# A nanobody against Ecm15p, edit by edit

An arginine on a loop stood out among the mostly uncharged residues of this site on the target, ExtraCellular Mutant, Ecm15p, from Desulfurella. The rest of the site took in a helical surface, several strands and their neighbouring loops.

Target sequence: MAVCGITVIPIGTSSPSVSACIAKVVSLIKESSFKVMPTPIGTAIEGELEEILKLIPKVRDTIYSEGLNRVVMNVYIDERNDKQLTLKGKMESLENKLGGKV

Starting nanobody: EVQLLESGGGLVQPGGSLRLSCAASGFTFSFYAMSWVRQAPGKGPEWVSAIIQDGSLWDYADSVKGRFTISRDNSKNTLYLQMNSLRAEDTAVYYCAKIGQPFFDYDDYRGQGTLVTVSS

Predicted complex (target, then binder):
Amino acid sequence: MAVCGITVIPIGTSSPSVSACIAKVVSLIKESSFKVMPTPIGTAIEGELEEILKLIPKVRDTIYSEGLNRVVMNVYIDERNDKQLTLKGKMESLENKLGGKV
Amino acid sequence: EVQLLESGGGLVQPGGSLRLSCAASGFTFSFYAMSWVRQAPGKGPEWVSAIIQDGSLWDYADSVKGRFTISRDNSKNTLYLQMNSLRAEDTAVYYCAKIGQPFFDYDDYRGQGTLVTVSS
């Protein structure tokens, strides 16, 4: 299990708009079984690394299907093999270090 | 609320230069990629340029490559477009736009625009 942060920046959109392109990416990700935590600096996704990686070209293809020729994506990957990472577990660890509920 | 305010447009002769500014407020400017889009009279919107959050990557439409330069100053919450060697076909209303993220704040937002007229 991995936690991935994904940033998607469509380059060249004027029609359709940026929001229209990104809404199709949201729909694609919603059709998956991944757990998602939205953030202003990227979308955090929890799942098996190999399955999350299959999502990346689908995001690209979704952007290109809107008529664009370039997308910039940042992908951050956090994985360990000695216990399971979850978005919930990351929040619980932070709360423990702060001595209580956040 | 999100506000984008473009300025620096005007009337200029062919071969001239202008510098457009876009003052941003109501959001954390450094968290968002930004773009310039223009709309000529009677035409649809045309993408001009984009720049990512930290300013390290950018791109231009072929029609403006080598003449226009996009930049940003995150300490001033300001996006810029330096336009050199202007041509009649650059005449348009220029808008700055915020590029949102999936699941978080991806609504279309652009300013009121600033008019650039290139005429001899």

Every structure here was computed, and every effect on binding was predicted from those models rather than measured. Each trial edited the working design, the best nanobody up to that point, and was compared with it. Residues are numbered sequentially along each chain, not by an antibody scheme.

## Trial 1: Gly100→Asp/Tyr106→Phe

Gly100→Asp/Tyr106→Phe, both in CDR3, was expected to hurt binding badly. Gly100 had grazed target Val8, Val18 and Ile22, while Tyr106 lay along the target's helix at Ser19, Ile22, Ala23 and Val26. The variant could not be placed reliably. A carboxylate crowded among nonpolar residues seemed a likelier culprit than the missing hydroxyl.

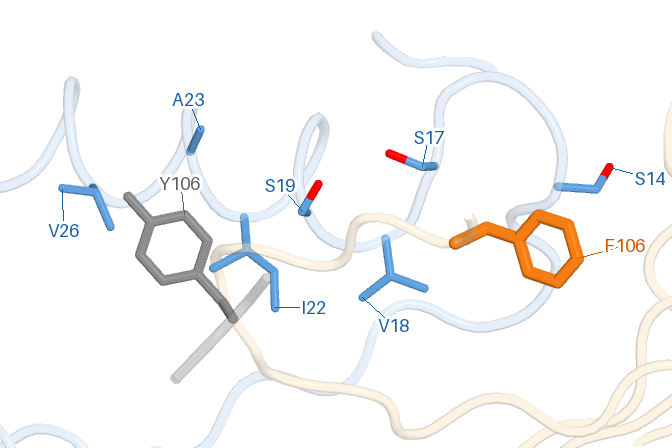
Tyr106→Phe overlaid on the earlier pose near target Ser19, Ile22, Ala23 and Val26, with the old side chain gray, the new one orange and target residues blue. These views use one predicted model apiece and draw its polar contacts as dashes; the description keeps to bonds found in a majority of the models.

## Trial 2: Phe103→Thr/Phe104→Ser

The CDR3 pair Phe103→Thr/Phe104→Ser was expected to hurt. Phe103 had nestled between the target's helix (Val26, Ile29, Lys30) and strands (Val36, Pro38, Thr43). Threonine reached only Pro38 and Thr43, hydrogen-bonding to the latter. Phe104 had covered target Thr39 and Pro40, whereas serine just brushed Pro38. The hydrogen bond probably could not repay so much lost nonpolar contact.

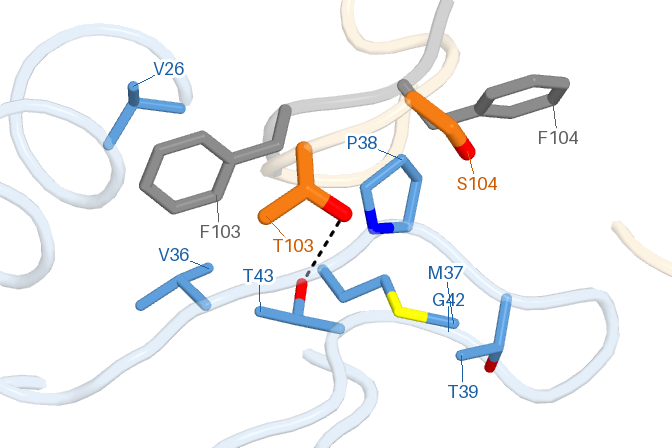
Phe103→Thr/Phe104→Ser with target Val26, Val36, Pro38, Thr39 and Thr43.

## Trial 3: Phe31→Val/Phe103→Asn

Phe31→Val/Phe103→Asn was also expected to hurt. Phe31 in CDR1 had rested on the target loop at Pro40 and Ile41, and Phe103 in its pocket between helix and strands. No dependable pose emerged, though a small polar amide would plausibly suit that greasy pocket poorly.

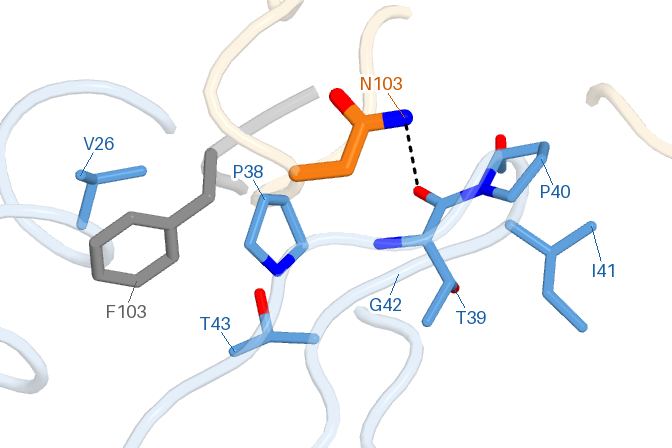
Phe103→Asn with target Val26, Pro38, Thr39 and Thr43.

## Trial 4: Ile99→Pro/Gly100→Asp

Together, Ile99→Pro/Gly100→Asp were expected to hurt severely. Ile99, early in CDR3, had leaned on target Ile9 and Val18, with Gly100 skimming the adjacent nonpolar surface. The new contacts were uncertain because the variant had no convincing pose. Asp100 had now appeared in two such variants, consistent with a charge being unwelcome there, although proline could also have distorted the loop.

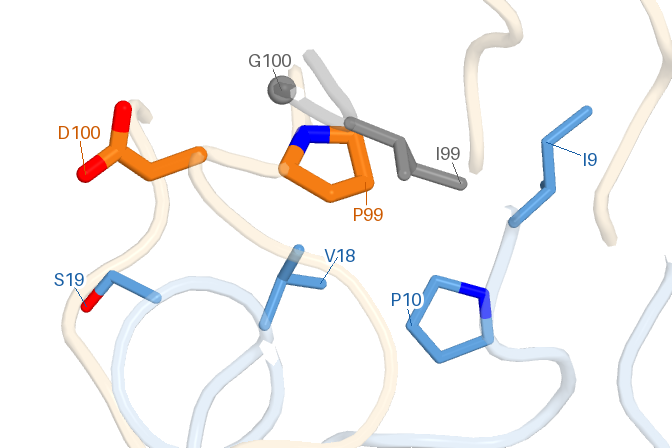
Ile99→Pro/Gly100→Asp overlaid on the earlier pose, with target Ile9, Pro10, Val18 and Ser19.

## Trial 5: Phe104→Pro/Asp107→Asn

The expected effect of Phe104→Pro/Asp107→Asn was to hurt binding. Proline met target Pro38 instead of Thr39 and Pro40, while residue 107 stayed in glancing contact with target Ser19. Elsewhere, nanobody Pro102 lost its backbone hydrogen bond to target Thr43, and nanobody Ile99 and Tyr106 came off target Ile9 and Ser19, respectively. Although nanobody Asp108 gained target Val18, the scattered losses suggested a disturbed CDR3.

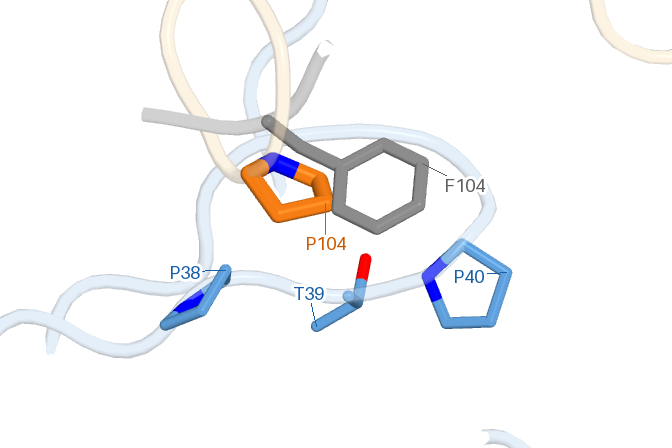
Phe104→Pro with target Pro38, Thr39 and Pro40.

## Trial 6: Tyr32→Asn/Asp59→Glu

Tyr32→Asn/Asp59→Glu was expected to hurt. In CDR1, residue 32 lost a faint contact with target Pro40. In CDR2, glutamate kept the salt bridge to target Arg70 but lay against Val72 rather than Ile11 and Arg70. The nanobody shifted, taking its Trp47 off target Gly12 and its Ile52 off target Ile9. Perhaps the longer acid could keep the bridge only by displacing its surroundings.

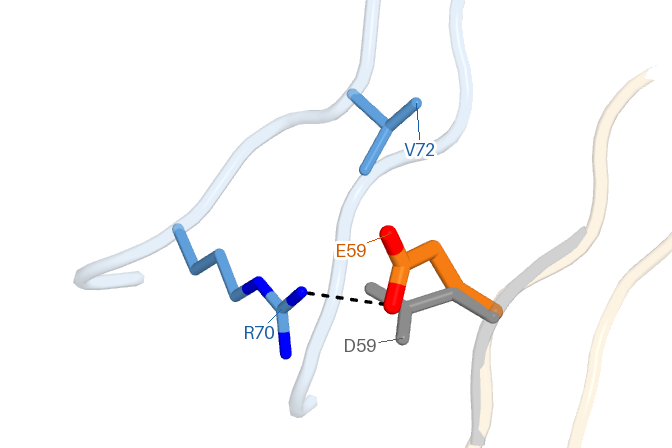
Asp59→Glu with target Arg70 and Val72, the old nanobody overlaid on the new pose.

## Trial 7: Phe104→Ile/Tyr106→Leu

Phe104→Ile/Tyr106→Leu was expected to help, and both edits entered the working design. Isoleucine settled against target Pro38 and Gly42 rather than Thr39 and Pro40. Leucine kept only Ile22 from tyrosine's stretch of the target helix, and nanobody Phe103 gave up target Pro38. The branched isoleucine may have fitted its corner better, but the contacts alone did not explain the gain.

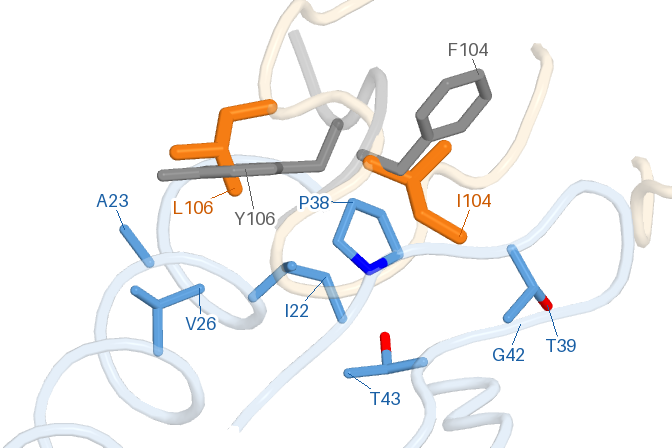
Phe104→Ile/Tyr106→Leu with target Ile22, Val26, Pro38 and Gly42.

## Trial 8: Pro102→Ile/Leu106→Glu

Binding was expected to be badly hurt by Pro102→Ile/Leu106→Glu. Pro102 had tucked against target Val8, Ile22 and Val25 while its backbone bonded to Thr43, and Leu106 had also touched Ile22. With no trustworthy pose, the cause stayed open: losing the ring may have loosened the turn, and glutamate may have suited the nonpolar helix face poorly.

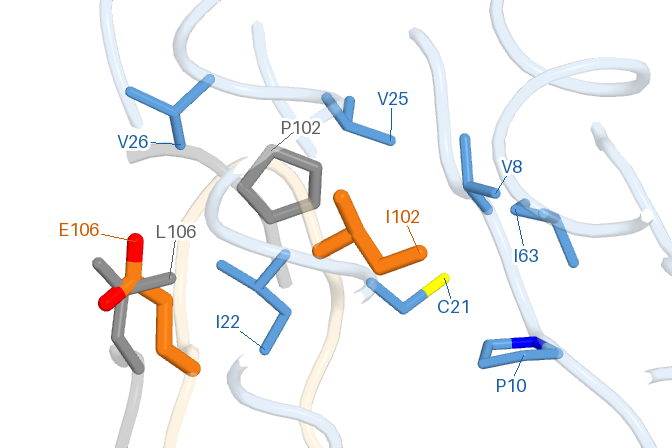
Pro102→Ile/Leu106→Glu with target Val8, Ile22, Val25 and Val26.

## Trial 9: Leu57→Asp/Gly100→Pro

The pair Leu57→Asp/Gly100→Pro was expected to help and was carried forward. Leu57 in CDR2 had by now only skimmed target Val72, whereas aspartate formed a salt bridge with Arg70. Proline pressed against target Val18 and Ser19 where glycine had offered little, and nanobody Leu106 gained target Ala23. Proline also restricts the backbone and may have steadied CDR3, but either edit could have supplied the benefit.

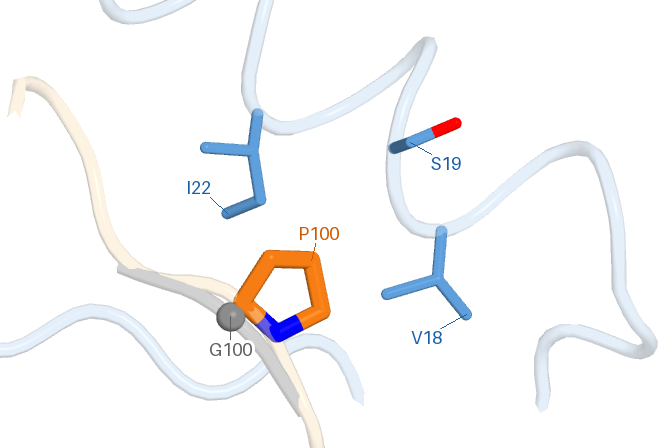
Gly100→Pro with target Val18, Ser19 and Ile22.

## Trial 10: Asp57→Ile/Asp107→Lys

Asp57→Ile/Asp107→Lys was expected to help further, giving a new working design. Isoleucine traded the salt bridge with target Arg70 for nonpolar contact with Val72. Lysine just reached target Ser19, where aspartate had made no steady contact. The bridge from position 57 thus seemed dispensable, although the charge reversal at 107 might have compensated in a way the contacts did not show.

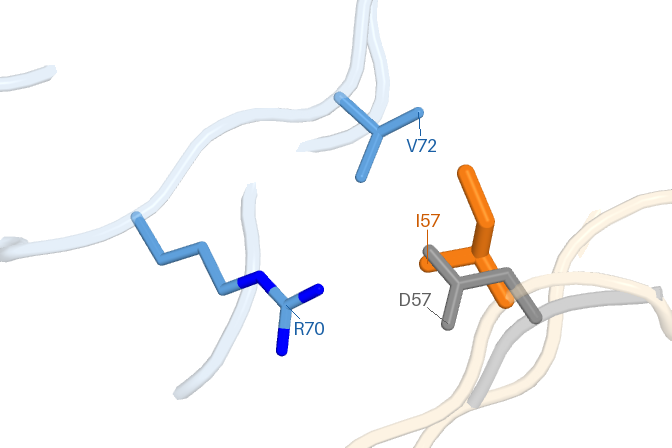
Asp57→Ile with target Arg70 and Val72.

## Trial 11: Asp59→Thr/Ile99→Leu

Asp59→Thr/Ile99→Leu was expected to hurt a great deal. Threonine lost target Ile11 and the salt bridge to Arg70, touching Val72 instead, while leucine retained target Ile9. The pose moved, breaking framework contacts from Pro45 to target Ser14 and from Trp47 to target Gly12. Since Glu59 had also come with a shift, Asp59 probably helped hold the nanobody in register.

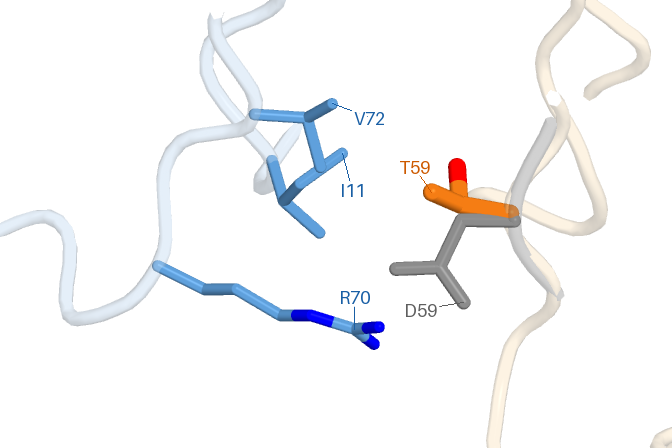
Asp59→Thr with target Ile11, Arg70 and Val72, the old nanobody overlaid on the new pose.

## Trial 12: Ile99→Asn/Pro100→Leu

For Ile99→Asn/Pro100→Leu, the expectation was that it would hurt severely. The old residues had covered target Ile9, Val18 and Ser19, and their replacements could not be positioned with confidence. An amide beside Ile9 and a bulkier, less constrained residue beside the helix were both plausible liabilities.

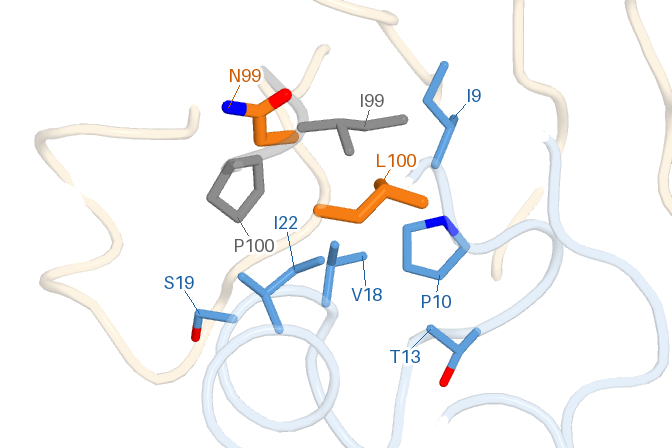
Ile99→Asn/Pro100→Leu overlaid on the earlier pose, with target Ile9, Val18, Ser19 and Ile22.

## Trial 13: Ile57→Asp/Leu106→His

Ile57→Asp/Leu106→His was expected to help, and the working design took both edits. Aspartate left target Val72 and restored the salt bridge to Arg70. Leu106 had touched target Ile22 and Ala23 and made a backbone hydrogen bond to Ser19, yet histidine held no lasting contact. The bridge may have contributed, but trial 10 had improved while removing it, so the contacts left this result partly unexplained.

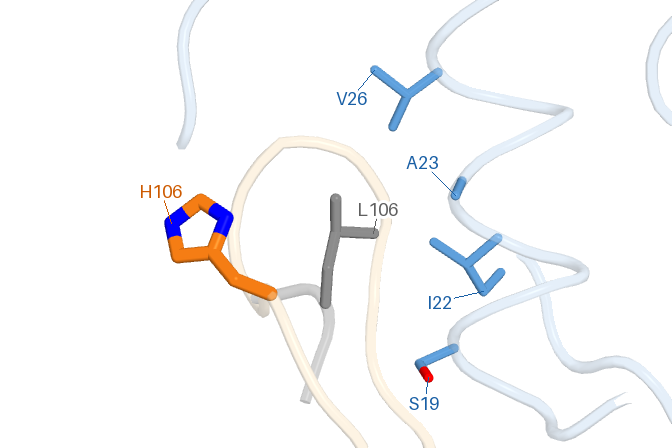
Leu106→His with target Ser19, Ile22, Ala23 and Val26.

## Trial 14: Pro100→Leu/Phe103→Ser

Pro100→Leu/Phe103→Ser was expected to hurt greatly. Leucine kept target Val18 but lost Ser19. Serine abandoned the phenylalanine's pocket for target Thr39 and Gly42, hydrogen-bonding to the Thr39 backbone. Nanobody Phe31 also lost target Pro40, and nanobody Pro45 its bond to target Ser14. As in trial 2, a new polar contact seemed a poor exchange for a filled pocket.

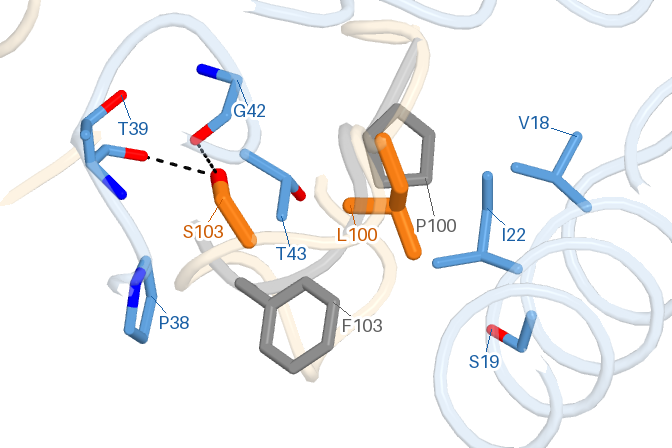
Pro100→Leu/Phe103→Ser with target Val18, Ser19, Thr39 and Gly42.

## Trial 15: Ile99→Pro/Asp108→Ser

The CDR3 edits Ile99→Pro/Asp108→Ser were expected to hurt badly. Proline lost target Ile9 and scarcely reached Val18. Asp108 had hydrogen-bonded to target Ser17 and Ser19, including the Ser19 backbone, whereas serine only grazed Ser19. A carboxylate suits the start of a helix, where backbone amides lack partners, so both edits probably removed something useful.

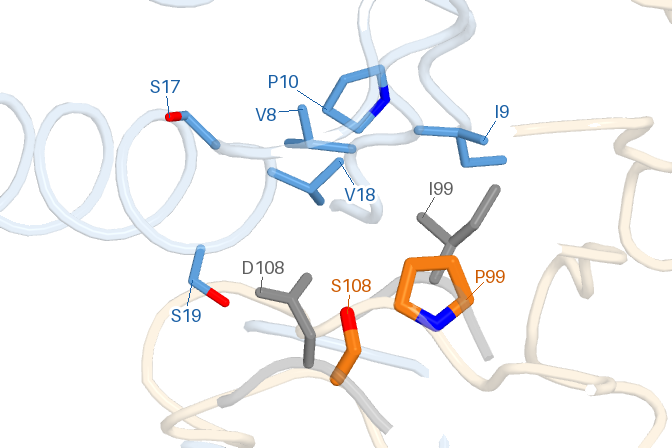
Ile99→Pro/Asp108→Ser with target Ile9, Ser17, Val18 and Ser19.

## Trial 16: Asp59→Tyr/Phe103→Tyr

Asp59→Tyr/Phe103→Tyr was expected to hurt. Tyr59 lay across target Ile11, Arg70 and Val72, but the salt bridges from nanobody positions 57 and 59 both vanished, and nanobody Ile52 left target Ile9 and Val72. Tyr103 kept the phenylalanine's partners. That pointed to position 59, though a cost for putting a hydroxyl in the pocket could not be excluded.

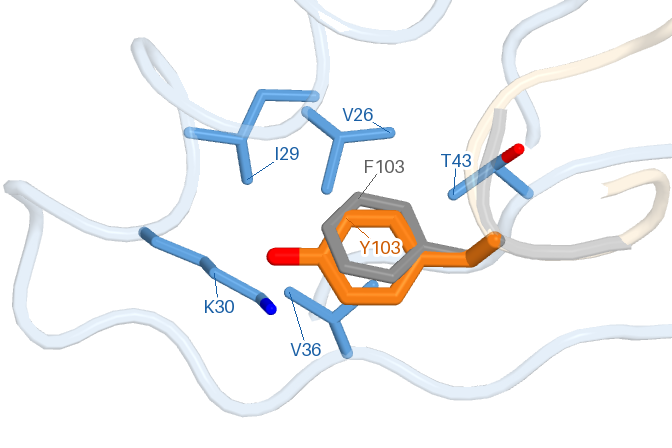
Phe103→Tyr with target Val26, Ile29, Lys30, Val36 and Thr43.

## Leu57→Asp/Gly100→Pro/Phe104→Ile/Tyr106→His/Asp107→Lys together

The working design from trial 13, with these five differences from the start, ranked best overall and was predicted to bind far better than the starting nanobody. Its interface was modelled with confidence.

Final nanobody: EVQLLESGGGLVQPGGSLRLSCAASGFTFSFYAMSWVRQAPGKGPEWVSAIIQDGSDWDYADSVKGRFTISRDNSKNTLYLQMNSLRAEDTAVYYCAKIPQPFIDHKDYRGQGTLVTVSS

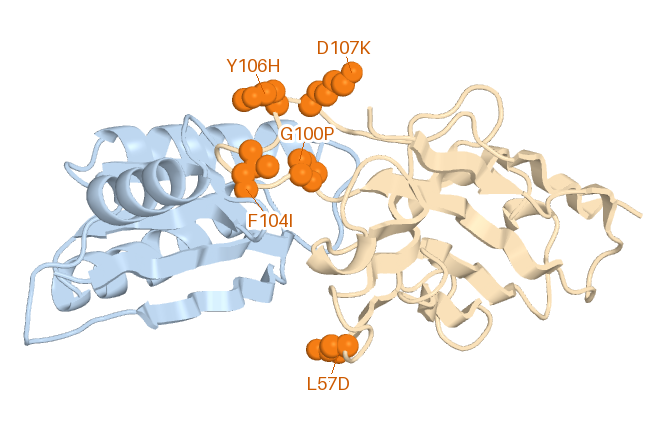
The whole final complex, with the target pale blue, the nanobody pale orange and the side chains that differ from the start as orange spheres.

## What this target wants from a binder

Because the edits came in pairs, preferences at single positions remained inferences. The predictions favored a nonpolar CDR3 core: Ile99 on target Ile9, a compact Pro100 against target Val18 and Ser19, Pro102 against target Val8, Ile22 and Val25, Phe103 between helix and strands, and Ile104 beside target Pro38 and Gly42. They also favored two short acids, Asp59 at target Arg70 and Asp108 at the start of the target's helix. Nanobody Phe31, Pro45 and Trp47 extended the interface over the target's loops.

Position 57 accepted either an acid for target Arg70 or an aliphatic side chain for target Val72, and positions 106 and 107 needed no firm contact. The predictions disfavored variants with small polar residues at 103, aspartate or leucine at 100, serine or proline at 104, or any tested replacement of Asp59, Ile99, Pro102 or Asp108.